Antibody Fv variants against an Actinomycetota N-acetyltransferase

The antibody covers a stretch of β-strands and their adjoining loops on the target, an N-acetyltransferase from Actinomycetota. Leucine and valine side chains make a hydrophobic patch on the strands, with a lysine at one edge and acidic residues off to the side. All the structures and binding effects described here are computed, and none has been measured.

Target sequence: MPIEVVDNAAESRFEILVDGKVAGFADYLLLPTKIVFTHTEVRSEYEGQGLASRLIKHALDVSRDTGLTVVPQCPYVTRLIERNPEYKDLLDASVTG

Starting Fv: VH: EVQLVQSGAEVKKPGSSVKVSCKASGYTSDVYFDSWVRQAPGQGLEWMGEIVPEFGETYYAQKFQGRVTITADESTSTAYMELSSLRSEDTAVYYCAREEFGPRPGIYWGQGTLVTVSS VL: NFMLTQPHSVSESPGKTVTISCTRSSGSISDYPVQWYQQRPGSAPTTVIYRTDQRHSGVPDRFSGSIDSSSNSASLTISGLKTEDEADYYCQSDERIVRFVVFGGGTKLTVL

In silico complex, binder last:
């Protein structure tokens, strides 16, 4: 089944699609220099497949490539960065204080 | 949900300043922003600016740059908008609106504050 | 900068469906979230739709939001019209990079 992560700007969220269907999403608030991740969800029928990790890693990679700092305001993004220290350099100064 | 209660109506002379308050009550998320929007009599809605209190960031419409100051006092859960050098064209109802994020997102409006500028 | 254009007024009979358009003059409508607000005479605005198609708390499911990339427009659709729906409706969008917020001119909905 094809798995794809897309930026749905009209909904202000990244989405992970499984066979073209939204399986999970990461809501964000986009500011001029930073992106705030406010809520992350994976639908129950897709749990246990590592989709949230794939979704958030992709979202963080896009944030780096776009030159945005990251503010994690949801527990999954906070925990993922703690477990993957290569993303710590993205953290906005407001978080590291 | 969040309720926004604004300060009462004001009558001002040209050249003076006005400061409108917007007090939030109820549950709110960690990140939110407070916007100020005005509506002149018989006219549409006009964005003036906003504040993102967690980051201490303010953004102003170019039309109001230099005349408007938006601040927040987190200890009282109150946002403020101050407009200086008032003109008769500034007669309007001034609204605050709050956008909430997280698991219960939404946009909530205050009741409005009529500011009348006349000599 | 950009503009959002709405029809000045629309009218329709109770029980019918109306669609209010909101056309963006530059930049893609699909790149920015669109909000819809309702304002009854003498009252503050209230939020009907946020983030393009999400209904605000307490808003009936007969209200829906959508976008159409080919016409570069957003739409508010109200089915099963009721007399209580008579109000002014405003769309709103932004420009992310410079944080510039724009409202449409508003549409007066009359339910006859």
């Amino acid at each position: 089944m094809p798995i794809e992560v897309v930026d749905n700007a009209a909904e202000s969220r990244f989405e992970i699609l499984v066979d073209g269907k939204v399986a999970g999403f990461a809501d964000y608030l986009l500011l001029p220099t930073k992106i705030v991740f406010t809520h992350t969800e994976v639908r129950s029928e897709y749990e246990g497949q590592g989709l949230a990790s794939r979704l958030i890693k992709h979202a963080l990679d896009v944030s780096r490539d776009t030159g945005l700092t990251v503010v994690p305001q949801c527990p999954y993004v906070t925990r993922l960065i703690e477990r993957n220290p290569e993303y710590k350099d993205l953290l906005d100064a407001s978080v590291t204080g | 949900e969040v309720q926004l209660v604004q300060s009462g109506a004001e009558v001002k002379k040209p050249g003076s300043s006005v400061k409108v308050s917007c007090k939030a009550s109820g549950y709110t998320s960690d990140v939110y922003f407070d916007s100020w929007v005005r509506q002149a009599p018989g006219q549409g809605l006009e964005w003036m600016g906003e504040i993102v209190p967690e980051f201490g960031e303010t953004y102003y419409a170019q039309k109001f740059q230099g005349r408007v100051t938006i601040t927040a006092d987190e200890s009282t859960s109150t946002a403020y908008m101050e407009l200086s050098s008032l003109r008769s064209e500034d007669t309007a109802v001034y609204y605050c609106a709050r956008e909430e994020f997280g698991p219960r997102p939404g946009i909530y409006w205050g009741q409005g504050t009529l500011v009348t500028v006349s000599s | 900068n950009f503009m959002l254009t709405q029809p000045h007024s629309v009218s329709e009979s109770p029980g019918k469906t109306v669609t209010i358009s909101c056309t963006r003059s530059s930049g893609s409508i699909s790149d920015y979230p669109v909000q819809w607000y309702q304002q009854r005479p003498g009252s503050a605005p209230t939020t009907v739709i946020y983030r393009t198609d999400q209904r605000h708390s307490g808003v009936p499911d007969r209200f829906s939001g959508s976008i159409d990339s080919s016409s570069n427009s957003a739409s508010l659709t109200i089915s099963g019209l009721k007399t209580e729906d008579e109000a002014d409706y405003y769309c709103q969008s932004d420009e992310r990079i410079v944080r510039f917020v724009v409202f449409g001119g508003g549409t007066k909905l009359t339910v006859l």

HC and LC mark the antibody's heavy and light chains, and residues with neither label belong to the target. Numbering runs sequentially along each chain. The starting Fv is the current lead until a variant outranks it.

1. HC Phe55→Glu / LC Arg96→Phe is a much poorer predicted binder than the current lead. HC Phe55, in CDR-H2, nestles among the target's Leu31, Lys34, Val36, Val71 and Ser94, while LC Arg96 in CDR-L3 lies against Leu30. The variant cannot be placed reliably on the target. A carboxylate in that largely nonpolar site is the likely trouble, though this pair alone cannot apportion the loss.

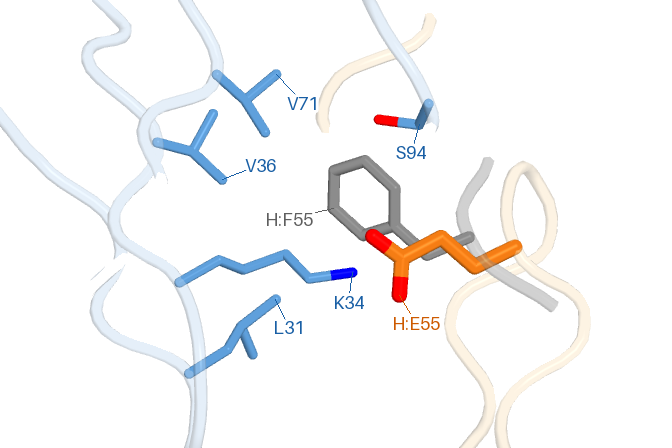
HC Phe55→Glu overlaid on the lead's pose by Leu31, Lys34, Val36, Val71 and Ser94, with the old side chain gray, the new one orange and target residues blue. Dashes in these pictures mark polar contacts in a single prediction; the discussion ignores those that don't recur across predictions.

2. HC Pro103→Tyr / LC Arg51→Asn brings a large predicted loss. LC Arg51, in CDR-L2, rests against the target's Glu11 and forms a salt bridge with Asp27, whereas HC Pro103 in CDR-H3 only grazes His39. No dependable binding mode emerges. Asparagine is short and neutral and cannot supply that salt bridge, but the bulky tyrosine may also contribute.

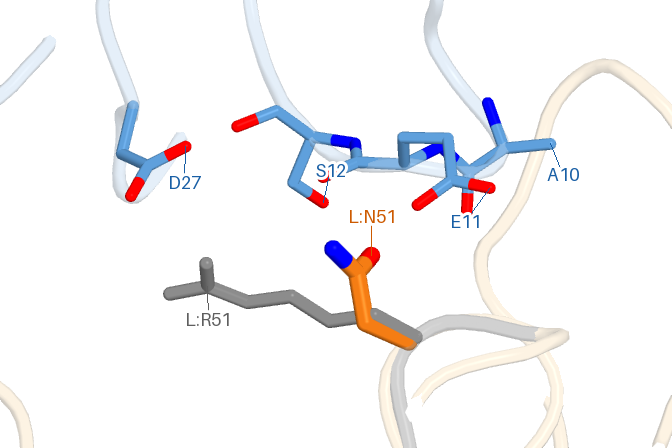
LC Arg51→Asn overlaid on the lead's pose, with Ala10, Glu11, Ser12 and Asp27.

3. HC Tyr59→Phe / LC Thr52→Tyr is inferior by the score. In the current lead, HC Tyr59 of CDR-H2 leans on Pro32, and LC Thr52 of CDR-L2 sits against Ala10 and hydrogen-bonds to its backbone. The variant's placement is uncertain. Phenylalanine keeps the aromatic ring, so suspicion falls more on the new tyrosine, which would struggle to reproduce threonine's close hydrogen bond, although neither replacement is tested alone.

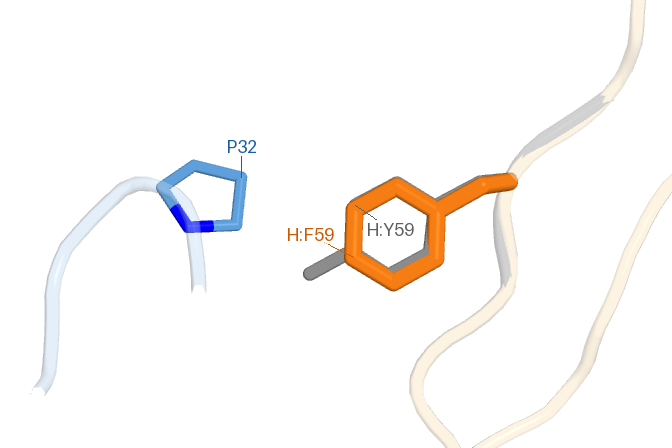
HC Tyr59→Phe beside Pro32, superimposed on the lead's pose.

4. HC Phe101→Ile / LC Pro33→Leu is predicted to diminish binding sharply. HC Phe101 reaches from CDR-H3 onto the strand residues Leu29 and Thr38, and LC Pro33 in CDR-L1 skims Ala9, Ala10 and Ser12. With no trustworthy model of the new complex, two explanations stay open: isoleucine may cover the strands less well than a flat ring, and losing proline may loosen CDR-L1.

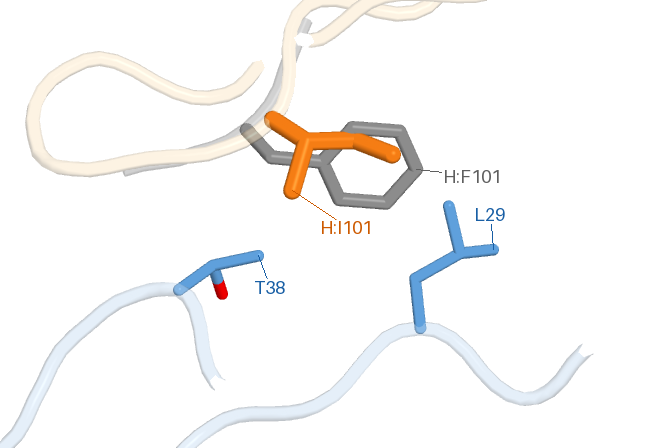
HC Phe101→Ile with Leu29 and Thr38, superimposed on the lead's pose.

5. LC Arg51→His / LC Thr52→Leu makes a poorer predicted binder. These CDR-L2 neighbours provide the salt bridge to Asp27 and the hydrogen bond to the Ala10 backbone, and the variant has no well-defined position on the target. Histidine is shorter than arginine and mostly uncharged, and leucine has no hydroxyl, so both polar links are probably forfeited.

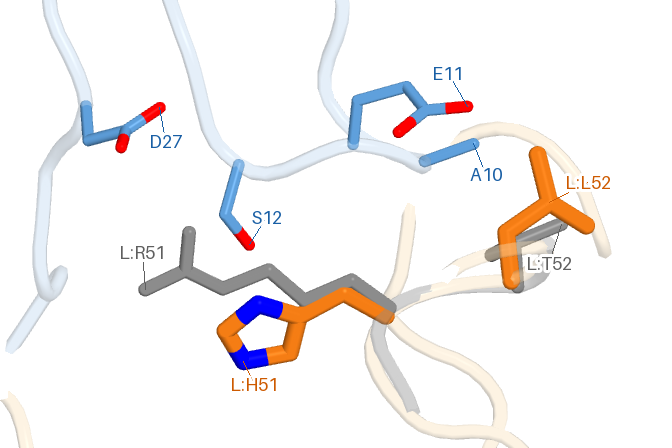
LC Arg51→His / LC Thr52→Leu laid onto the lead's pose near Ala10, Glu11, Ser12 and Asp27.

6. HC Phe55→Glu on its own gives a large predicted loss. The ring that fits among Leu31, Val36 and Val71 is gone, and again no convincing complex forms. This replacement is therefore damaging without any change at LC Arg96. Presumably the nearby Lys34 cannot repay the cost of losing hydrophobic packing and stripping water from a charge.

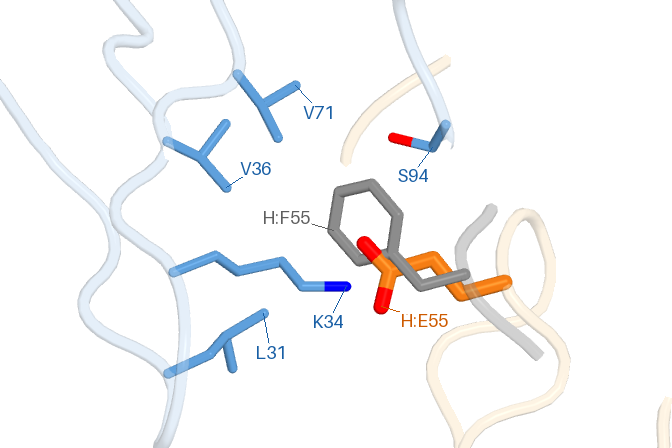
HC Phe55→Glu laid onto the lead's pose among Leu31, Lys34, Val36, Val71 and Ser94.

7. With HC Val31→Tyr / HC Gly102→Asn, the design is inferior by the score. HC Val31 in CDR-H1 contacts Gln73, and HC Gly102 in CDR-H3 brushes Thr38 and His39. The new contacts are too uncertain to read. Both replacements add bulk, so crowding is plausible, as is the loss of a backbone conformation that glycine permits.

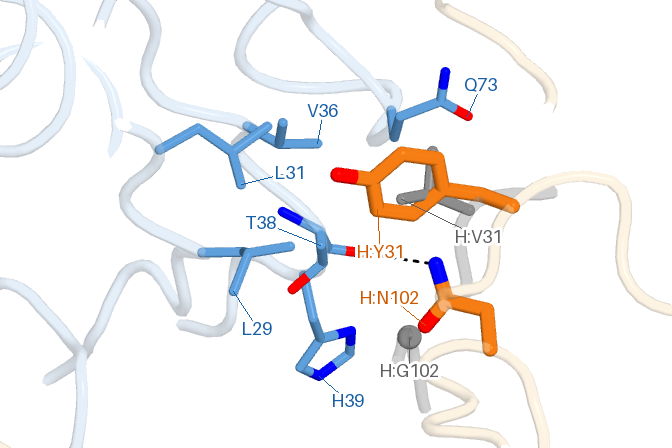
HC Val31→Tyr / HC Gly102→Asn with Leu29, Leu31, Val36, Thr38, His39 and Gln73.

8. LC Asp53→Arg is predicted to boost binding greatly, and this variant becomes the current lead. The CDR-L2 aspartate holds a negative charge close to the target's Glu11, whereas arginine lies along that glutamate and forms a salt bridge with it. The gain most likely comes from exchanging a repulsive charge for a complementary one beside an acidic loop.

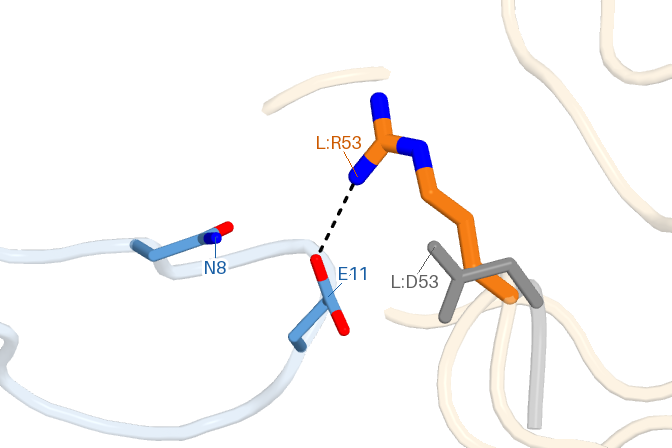
LC Asp53→Arg with Asn8 and Glu11.

9. HC Asp30→Glu / LC Tyr32→Phe leaves predicted binding about the same and is not kept. In CDR-H1, the longer glutamate turns a glancing contact with Gln73 into fuller packing. In CDR-L1, either ring only just reaches Ala9 and Ala10. Elsewhere, LC Arg99 comes to rest on Pro32, but the added contacts bring no evident net benefit.

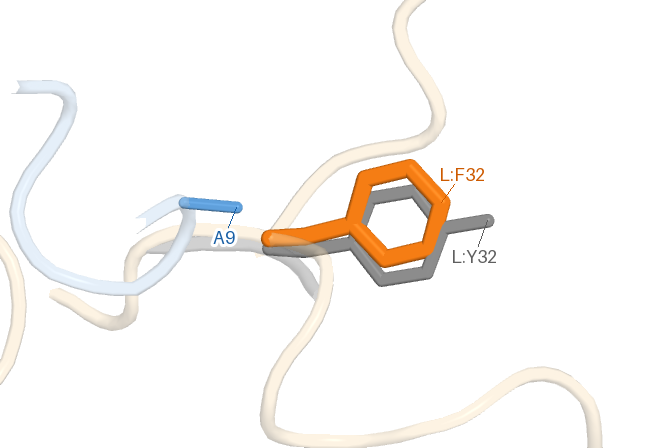
LC Tyr32→Phe next to Ala9.

10. HC Phe101→Tyr / LC Arg96→Tyr is far inferior by the score. The antibody is modelled in a different position altogether. HC residue 101 leaves Leu29 and Thr38 for Pro75, Thr78 and Arg79, while LC residue 96 leaves Leu30 to lie on Pro85 and hydrogen-bond to Glu86. The move suggests that the original site accommodates at least one tyrosine badly, perhaps because a hydroxyl would be buried, but the pair does not reveal which.

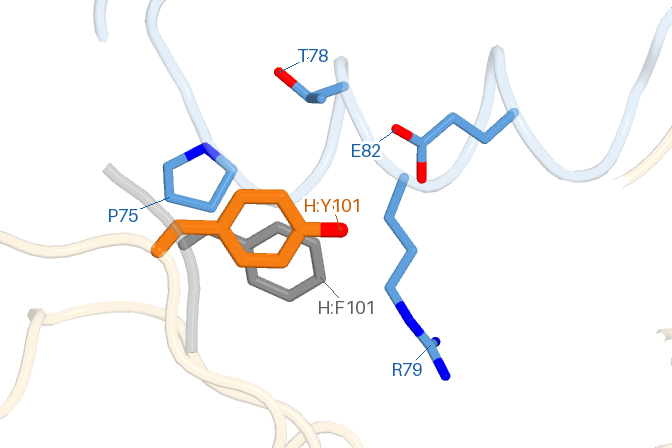
HC Phe101→Tyr with Pro75, Thr78, Arg79 and Glu82, the lead superimposed on the variant's pose.

11. HC Phe33→Ile / HC Pro103→Thr yields a predicted gain, and both replacements pass into the current lead. Isoleucine in CDR-H1 meets Leu29 just as phenylalanine does, and threonine stays as marginal to His39 as proline. A branched aliphatic side chain may fit the leucine more comfortably, but the contacts themselves do not explain the improvement.

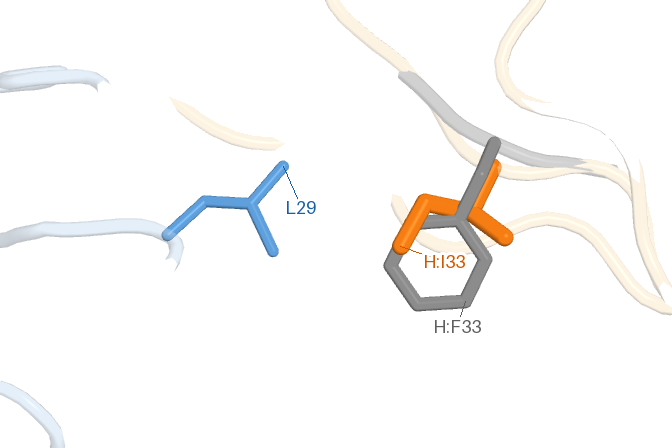
HC Phe33→Ile against Leu29.

12. HC Thr103→Pro is about level with the current lead by the score, so threonine stays. Either residue makes only fleeting contact with His39. Because restoring proline costs nothing apparent, the preceding gain can reasonably be assigned to HC Ile33.

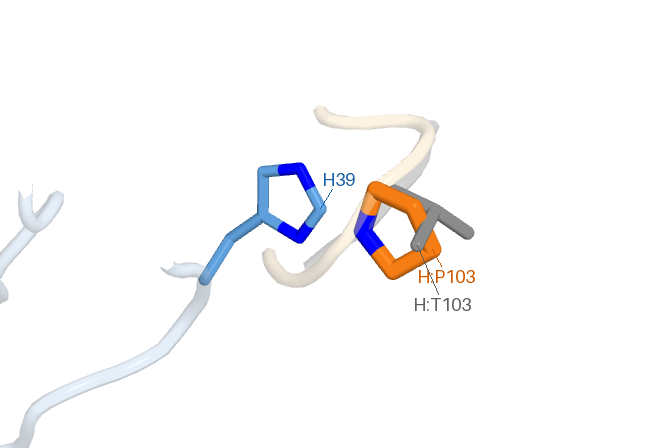
HC Thr103→Pro near His39.

13. LC Phe100→Val makes little difference to predicted binding and is not adopted. Neither side chain at this CDR-L3 position keeps a lasting contact with the target, which probably explains why the ring is dispensable.

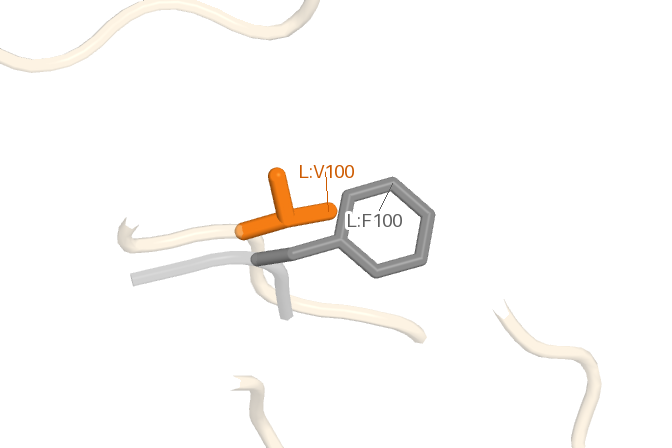
LC Phe100→Val, with no target residue near enough to draw.

14. For LC Ser30→Leu, predicted binding is essentially unchanged, and serine is retained. This CDR-L1 residue hydrogen-bonds to Ala10 from main chain to main chain. Leucine preserves the bond, as one would expect of an interaction that does not use the side chain.

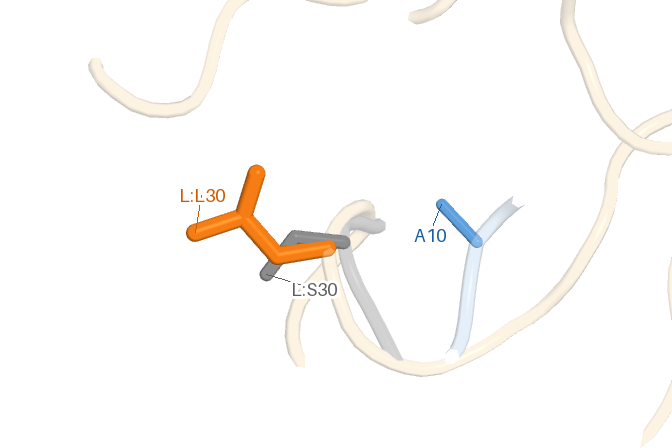
LC Ser30→Leu alongside Ala10.

15. LC Arg53→Lys is a comparable predicted binder, and the current lead keeps arginine. Lysine still lies against Glu11, though the salt bridge is absent from the model. That particular bridge thus seems less important than having removed the aspartate and put a long, positively charged side chain in its place.

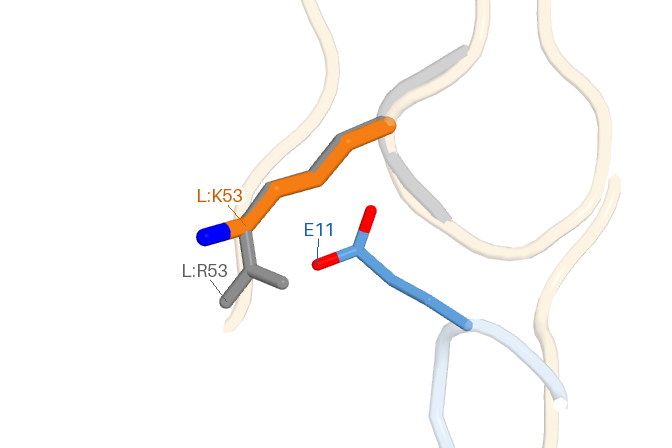
LC Arg53→Lys beside Glu11.

16. HC Asp30→Pro is neutral by the score and is not carried forward. Both residues merely brush Gln73. With glutamate also tolerated in variant 9, this CDR-H1 position appears to make few demands on charge or shape.

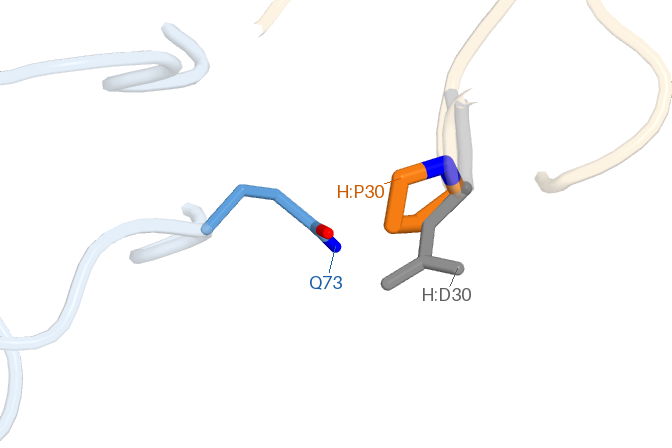
HC Asp30→Pro near Gln73.

17. HC Val31→Ile produces no clear predicted gain or loss, so valine remains. Isoleucine keeps the contact with Gln73. There seems to be room for one more carbon on a β-branched side chain here, but no reward for it.

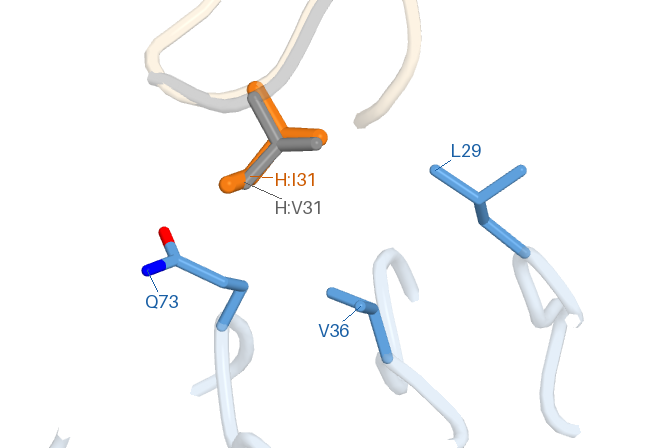
HC Val31→Ile with Leu29, Val36 and Gln73.

The best design overall is variant 11, which carries HC Phe33→Ile / HC Pro103→Thr / LC Asp53→Arg. It is a far better predicted binder than the starting Fv, and its interface is modelled with confidence.

Final Fv: VH: EVQLVQSGAEVKKPGSSVKVSCKASGYTSDVYIDSWVRQAPGQGLEWMGEIVPEFGETYYAQKFQGRVTITADESTSTAYMELSSLRSEDTAVYYCAREEFGTRPGIYWGQGTLVTVSS VL: NFMLTQPHSVSESPGKTVTISCTRSSGSISDYPVQWYQQRPGSAPTTVIYRTRQRHSGVPDRFSGSIDSSSNSASLTISGLKTEDEADYYCQSDERIVRFVVFGGGTKLTVL

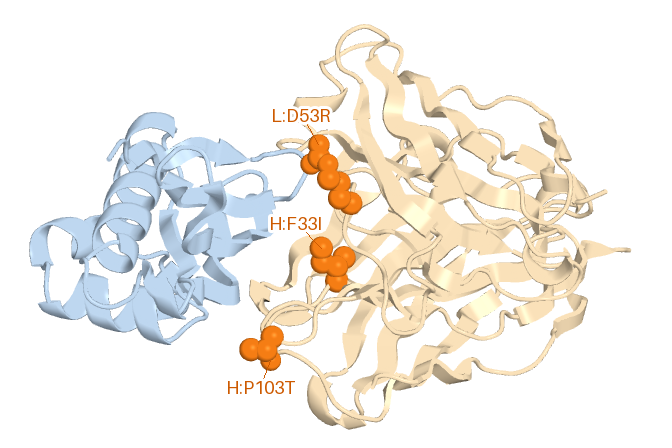
The whole final complex, with the target pale blue, the antibody pale orange and the side chains that differ from the start as orange spheres.

The predictions favor a binder that meets this target's hydrophobic strands with nonpolar side chains. HC Phe55 belongs among Leu31, Val36 and Val71, and Leu29 is best served by HC Phe101 together with isoleucine, rather than phenylalanine, at HC position 33. Around them, HC Val52 contacts Leu31, HC Glu57 pairs with Lys34, and valine or isoleucine at HC position 31 meets Gln73. LC Arg96 lies on Leu30, while HC Tyr59 and LC Arg99 both touch Pro32.

On the acidic side, the predictions favor a positively charged, hydrogen-bonding CDR-L2: LC Arg51 for Asp27, LC Thr52 for the Ala10 backbone, and LC Gln54 plus arginine or lysine at LC position 53 for Glu11. The clearest things to avoid are acidic residues at LC position 53 and HC position 55. Replacing HC Phe101, LC Arg51 or LC Thr52 also looks risky, as does adding substantial bulk at HC positions 31 and 102, though that evidence comes only from paired replacements. HC position 30 and LC positions 30 and 100 tolerate the replacements tried, with no predicted benefit.